Engineer: The target is small ribosomal subunit protein bS20 from Cyanobacteriota.

Target sequence: MANNNSAKKRIQIAERNRIQNRTYKSAMRTLMKRCFEACGAYSEKPSEDAKKDIQNSMNDAFSKIDKAVKTGVLHRNTGANQKSRLTSVVKKTIEPVVK

Starting minibinder: PSKEERRALLEATAREARLDMAALYADDIFGNPEAPEEELELFGEIPEDEEDEDIRETAEMFRLIEKVYPAMLRNAERELNQ

Analyst: Every structure and binding outcome here is computed, not measured.

Engineer: Where does changing the binder's leucine 24 to glutamate, glutamate 57 to glutamine, glutamate 60 to glycine and methionine 61 to glutamate leave it relative to the start?

Analyst: Far behind in predicted binding, with no reliable pose. Originally, binder Leu24 and Met61 cover target Phe36, Glu57 meets target Arg29, and Glu60 pairs with target Lys33. Adding charge over a hydrophobic patch may hurt, but no substitution is isolated.

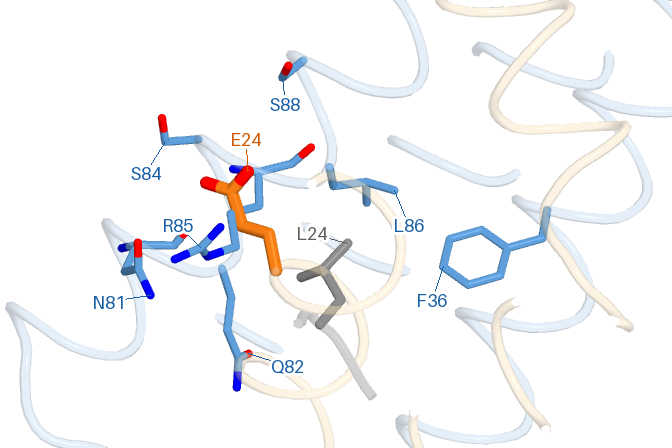
Leucine 24 to glutamate, overlaid on the earlier pose near target Phe36 and Arg85, with the old side chain gray, the new orange and target residues blue. Each close-up shows one of several predicted models, with close polar atoms joined by dashes; the text follows the consensus of the predictions, so the two can differ.

Engineer: Is binding preserved, improved or reduced by isoleucine 29 to tryptophan?

Analyst: Preserved, by prediction, so isoleucine stays. It only grazes target Lys25 and Arg29, whereas tryptophan rests against target Tyr24 and Gln82. Losses elsewhere, including a salt bridge to target Arg22, may offset that packing.

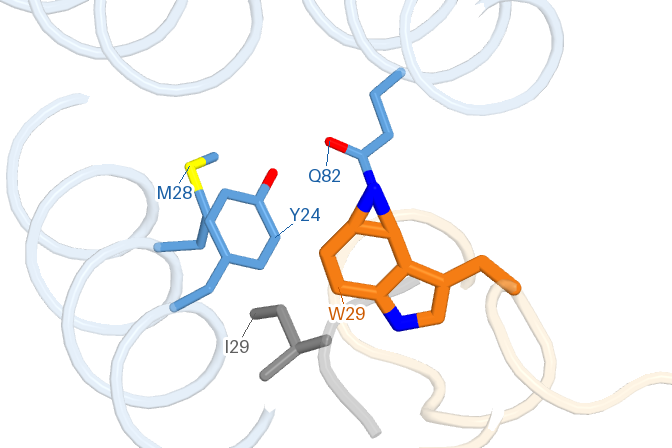
Isoleucine 29 to tryptophan, with target Tyr24, Met28 and Gln82.

Engineer: How does a candidate with leucine 10 to phenylalanine, glutamate 16 to arginine, glutamate 53 to leucine and isoleucine 65 to leucine stack up?

Analyst: It is predicted far behind the start and cannot be placed confidently. The original glutamates pair with target Lys92 and Arg22, so losing that charge complementarity is one possible cause.

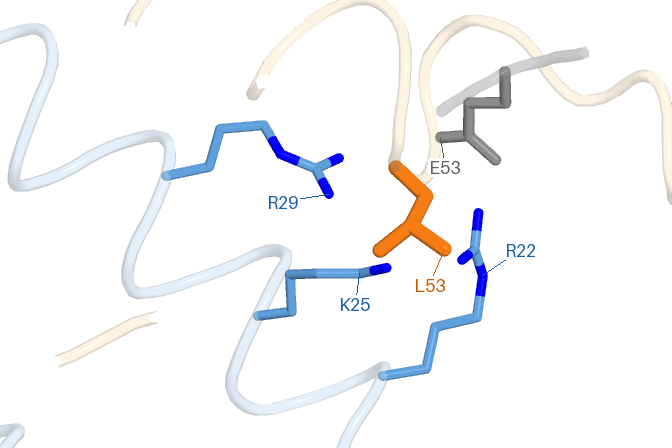
Glutamate 53 to leucine, overlaid on the earlier pose near target Arg22, Lys25 and Arg29.

Engineer: Quick check on glutamate 39 to tyrosine: gain, loss or wash?

Analyst: A predicted gain, making this the best design so far. Glutamate hardly reaches target Asn17, while tyrosine lies against target Ile13, a plausible hydrophobic partner for its ring. Binder Asp28 also gains a salt bridge to target Arg85.

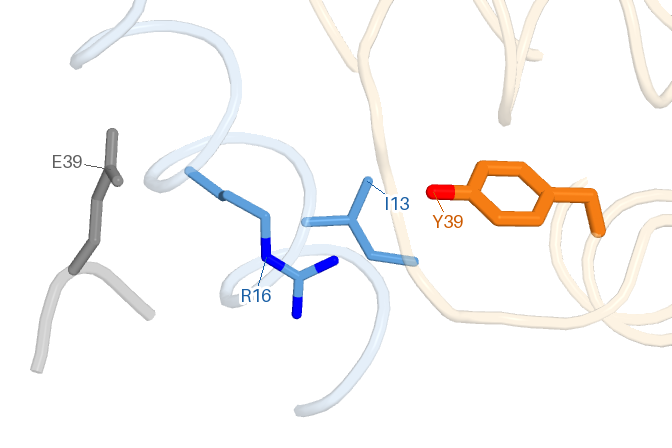
Glutamate 39 to tyrosine, with target Ile13 and Arg16.

Engineer: Against that design, where do asparagine 32 to glutamate, aspartate 54 to histidine, isoleucine 65 to leucine and arginine 74 to histidine stand together?

Analyst: Far behind, as modelled. The pose shifts and none of the new side chains holds a lasting contact. Salt bridges to target Arg29 and Glu44 disappear, as does binder Ile65's packing against target Phe36. Any of these could contribute.

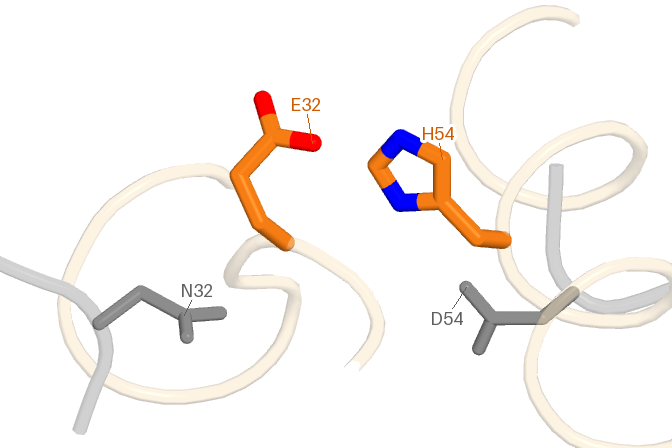
Aspartate 54 to histidine and asparagine 32 to glutamate, with no target residue near enough to draw.

Engineer: Does leucine 24 to glutamate alone preserve, improve or reduce binding?

Analyst: Predicted binding is preserved, and leucine stays. Glutamate still touches target Met32, Phe36 and Gln82, and a salt bridge to target Arg85 may compensate for losing target Leu86. This substitution alone therefore seems unlikely to explain the first candidate.

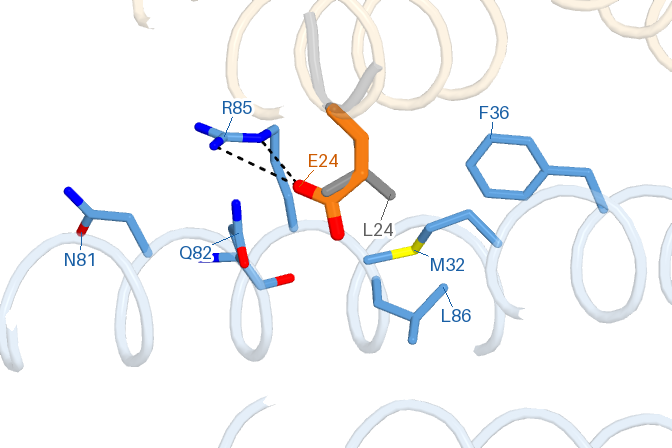
Leucine 24 to glutamate, with target Met32, Phe36 and Arg85.

Engineer: How does phenylalanine 30 to tyrosine compare with the best design so far?

Analyst: Roughly level in the prediction, so it is not kept. Tyrosine hydrogen-bonds to target Arg29 but gives up phenylalanine's contacts with target Gln20 and Lys25, apparently an even trade.

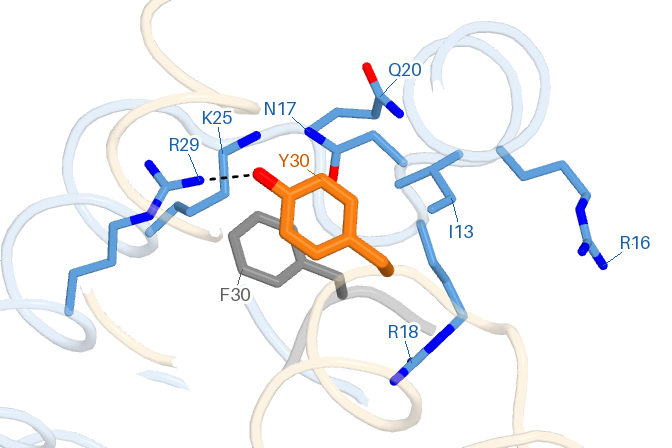
Phenylalanine 30 to tyrosine, with target Asn17, Lys25 and Arg29.

Engineer: Methionine 21 to valine: gain, loss or wash?

Analyst: A large predicted loss. Both residues touch target Phe36 and Val89, so the partners alone don't explain it. Short, branched valine may fill the space less well, and binder Leu24 also loses contact with target Phe36.

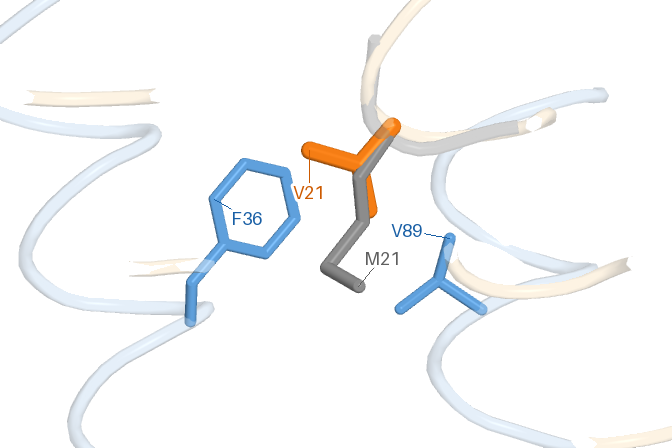
Methionine 21 to valine, with target Phe36 and Val89.

Engineer: Where does alanine 17 to glycine stand?

Analyst: Far behind in predicted binding, without a dependable pose. Alanine sits against target Lys92. Glycine removes that methyl group and may also loosen the binder's first helix.

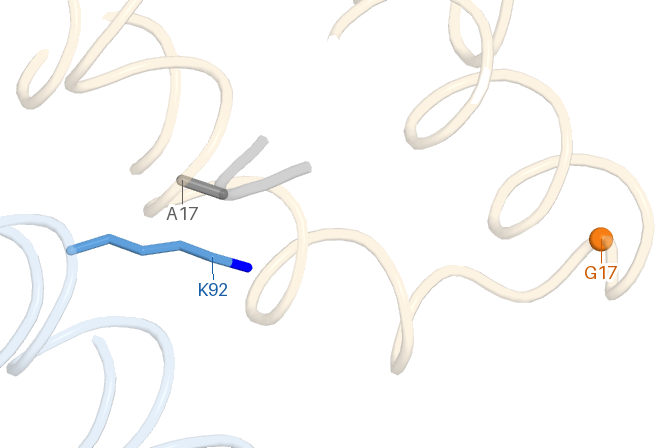
Alanine 17 to glycine, overlaid on the earlier pose near target Lys92.

Engineer: Is binding preserved, improved or reduced following leucine 10 to alanine?

Analyst: Improved, by prediction, so Ala10 joins Tyr39 in the best design so far. Leucine only brushes target Pro96, whereas alanine fits against target Val97. Binder Arg6 also reaches target Val97 and the Val98 backbone, suggesting that a smaller side chain lets this loop approach.

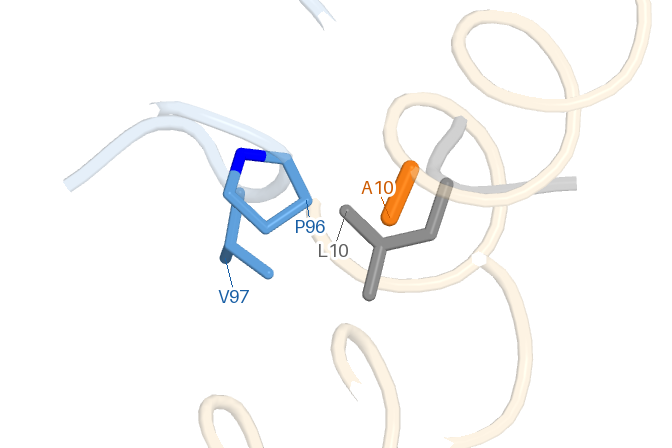
Leucine 10 to alanine, with target Pro96 and Val97.

Engineer: How do alanine 17 to proline, leucine 42 to valine, methionine 72 to tryptophan and arginine 78 to valine stack up together?

Analyst: Far behind, as computed, and the pose is uncertain. Previously, binder Ala17 and Met72 meet target Lys92, Leu42 meets target Ser6 and Lys9, and Arg78 bonds to the target backbone. Proline could disrupt the first helix, though its effect is not isolated.

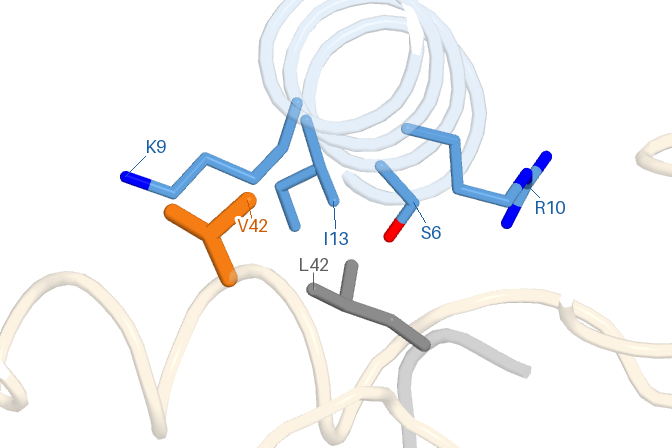
Leucine 42 to valine, overlaid on the earlier pose near target Ser6, Lys9 and Arg10.

Engineer: Glutamate 34 to proline, aspartate 54 to glycine, alanine 76 to glutamine and arginine 78 to histidine: gain, loss or wash?

Analyst: A large predicted loss, with a shifted pose. Binder Gln76 adds hydrogen bonds to the target backbone, but those from binder Arg78 vanish. Removing the acids also costs their salt bridges to target Lys9, Arg16, Arg22 and Arg29, which may outweigh the additions.

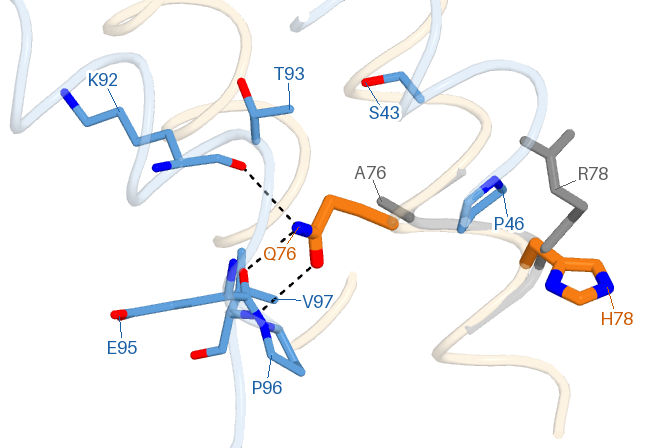
Alanine 76 to glutamine and arginine 78 to histidine, with target Ser43, Lys92 and Pro96.

Engineer: Where does a candidate with alanine 14 to leucine, leucine 24 to methionine, aspartate 27 to glutamate and isoleucine 29 to glutamate stand?

Analyst: Ahead in predicted binding, and all four carry forward. Binder Leu14 reaches target Lys92 and Pro96, where alanine had no stable contact. Binder Met24 leaves target Phe36 but adds a backbone hydrogen bond with target Gln82, and the longer Glu27 reaches target Thr78 and Gln82. Binder Glu29 trades packing against target Met28 and Met32 for salt bridges to target Arg18 and Arg29. The credit belongs to the group.

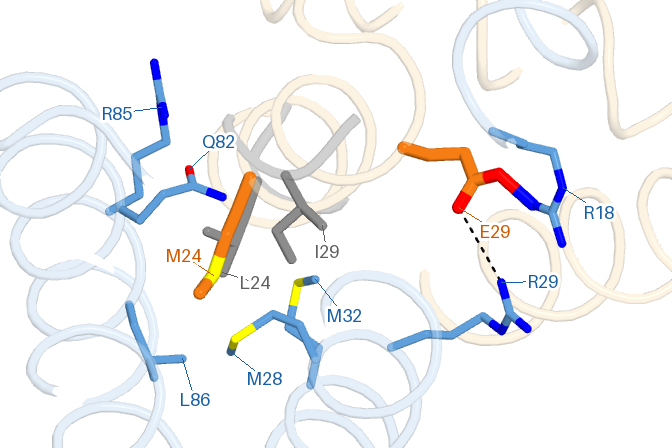
Leucine 24 to methionine and isoleucine 29 to glutamate, with target Arg18, Arg29, Met32 and Gln82.

Engineer: From there, does glutamate 29 to methionine preserve, improve or reduce binding?

Analyst: It reduces predicted binding, so glutamate stays. Methionine leans on target Lys25 but cannot form the salt bridges to target Arg18 and Arg29, suggesting that the negative charge is useful here.

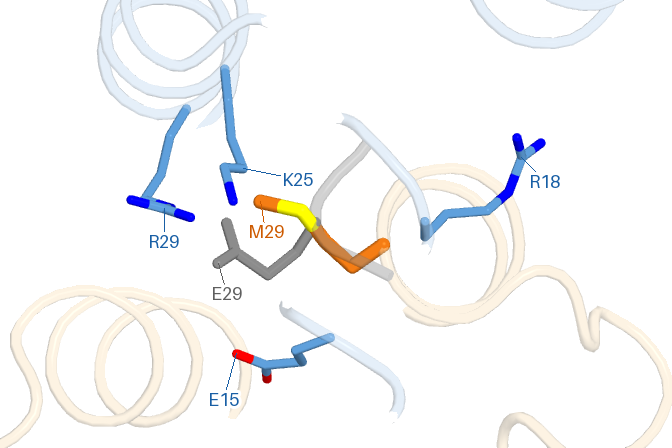
Glutamate 29 to methionine, with target Arg18, Lys25 and Arg29.

Engineer: How does isoleucine 46 to valine stack up?

Analyst: Roughly level, as modelled, and it is not kept. Either side chain on this binder loop only skims target Ile11, so trimming it probably matters little.

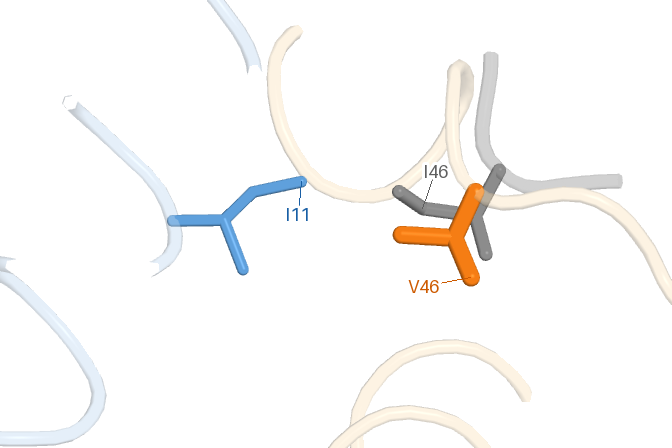
Isoleucine 46 to valine, with target Ile11.

Engineer: Quick check on proline 33 to aspartate: gain, loss or wash?

Analyst: A large predicted loss. Proline rests against target Arg85, while aspartate finds no lasting partner despite its complementary charge. Binder Glu27 also loses its packing against target Thr78 and Gln82, so proline's rigidity may organize this region.

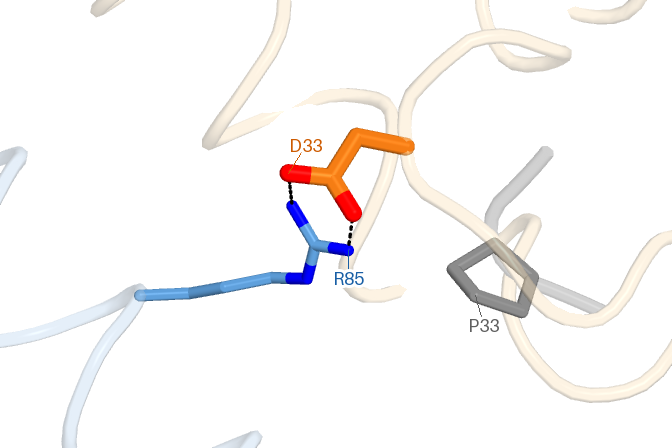
Proline 33 to aspartate, with target Arg85.

Engineer: Where does methionine 21 to arginine stand against the best design so far?

Analyst: Far behind, by prediction. Arginine keeps contact with target Phe36 but loses target Val89. Together with the valine result, this suggests the site needs both reach and hydrophobic character.

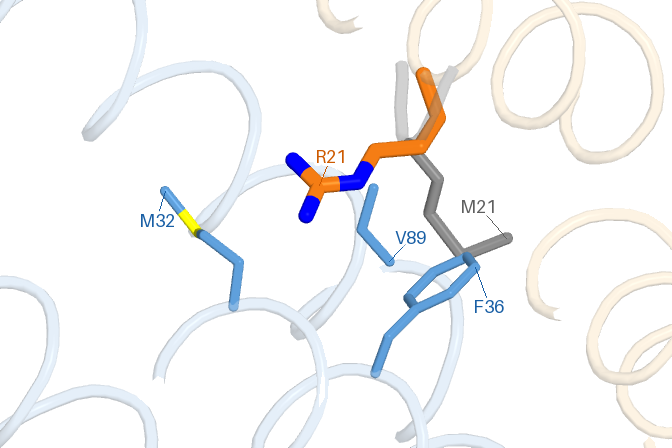
Methionine 21 to arginine, with target Met32, Phe36 and Val89.

Engineer: Is binding preserved, improved or reduced after alanine 17 to aspartate, glutamate 27 to aspartate, aspartate 28 to glutamate and isoleucine 65 to valine?

Analyst: Greatly reduced in the prediction. Binder Asp17 hydrogen-bonds to target Ser88, but binder Asp20 loses that partner and Glu16 loses its salt bridge to target Lys92. Binder Asp27 scarcely reaches target Thr78 and Gln82, Glu28 misses target Met32, and Val65 still meets target Phe36. Crowding near position 17 may contribute, but the effects cannot be separated.

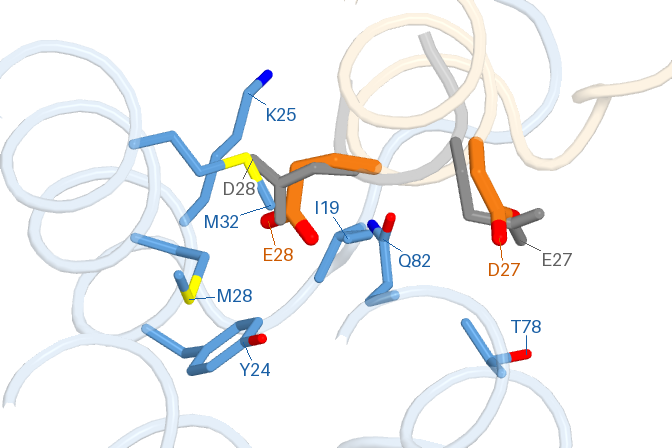
Aspartate 28 to glutamate and glutamate 27 to aspartate, with target Met28, Met32, Thr78 and Gln82.

Engineer: Which design is best overall?

Analyst: The one combining leucine 10 to alanine, alanine 14 to leucine, leucine 24 to methionine, aspartate 27 to glutamate, isoleucine 29 to glutamate and glutamate 39 to tyrosine. It is predicted to bind far better than the start, with a confidently modelled interface.

Its sequence: PSKEERRALAEATLREARLDMAAMYAEDEFGNPEAPEEYLELFGEIPEDEEDEDIRETAEMFRLIEKVYPAMLRNAERELNQ

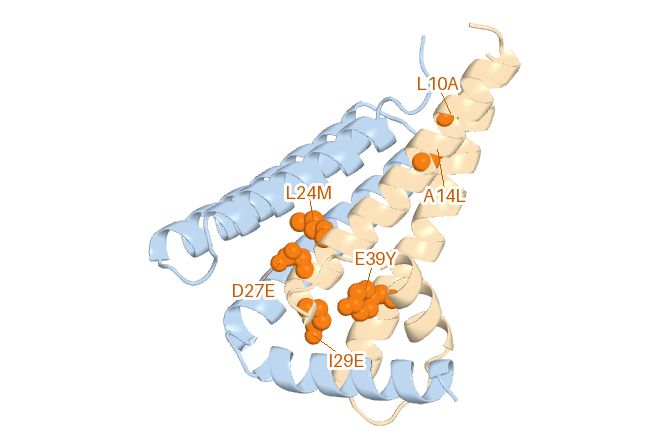
The whole complex, with the target pale blue, the binder pale orange and side chains that differ from the start as orange spheres.

Engineer: What does this target want from a binder?

Analyst: The predictions favor hydrophobic packing bordered by acids. Binder Met21, Met61, Leu64 and Ile65 cover target Phe36. Binder Glu16 and Asp20 pair with target Lys92, while binder Glu29, Asp54 and Glu57 engage the target's Arg18, Arg22 and Arg29 patch.

On the binder, they also favor a long, uncharged side chain at 21, small alanines at 10 and 17, and proline at 33. Tyrosine at 39 helps when introduced, although its contact does not persist in the final model. Positions 24, 30 and 46 tolerate the single substitutions tried.

They argue against valine or arginine at 21, glycine at 17, aspartate at 33, methionine in place of Glu29, and combinations that strip acids facing the target's basic residues.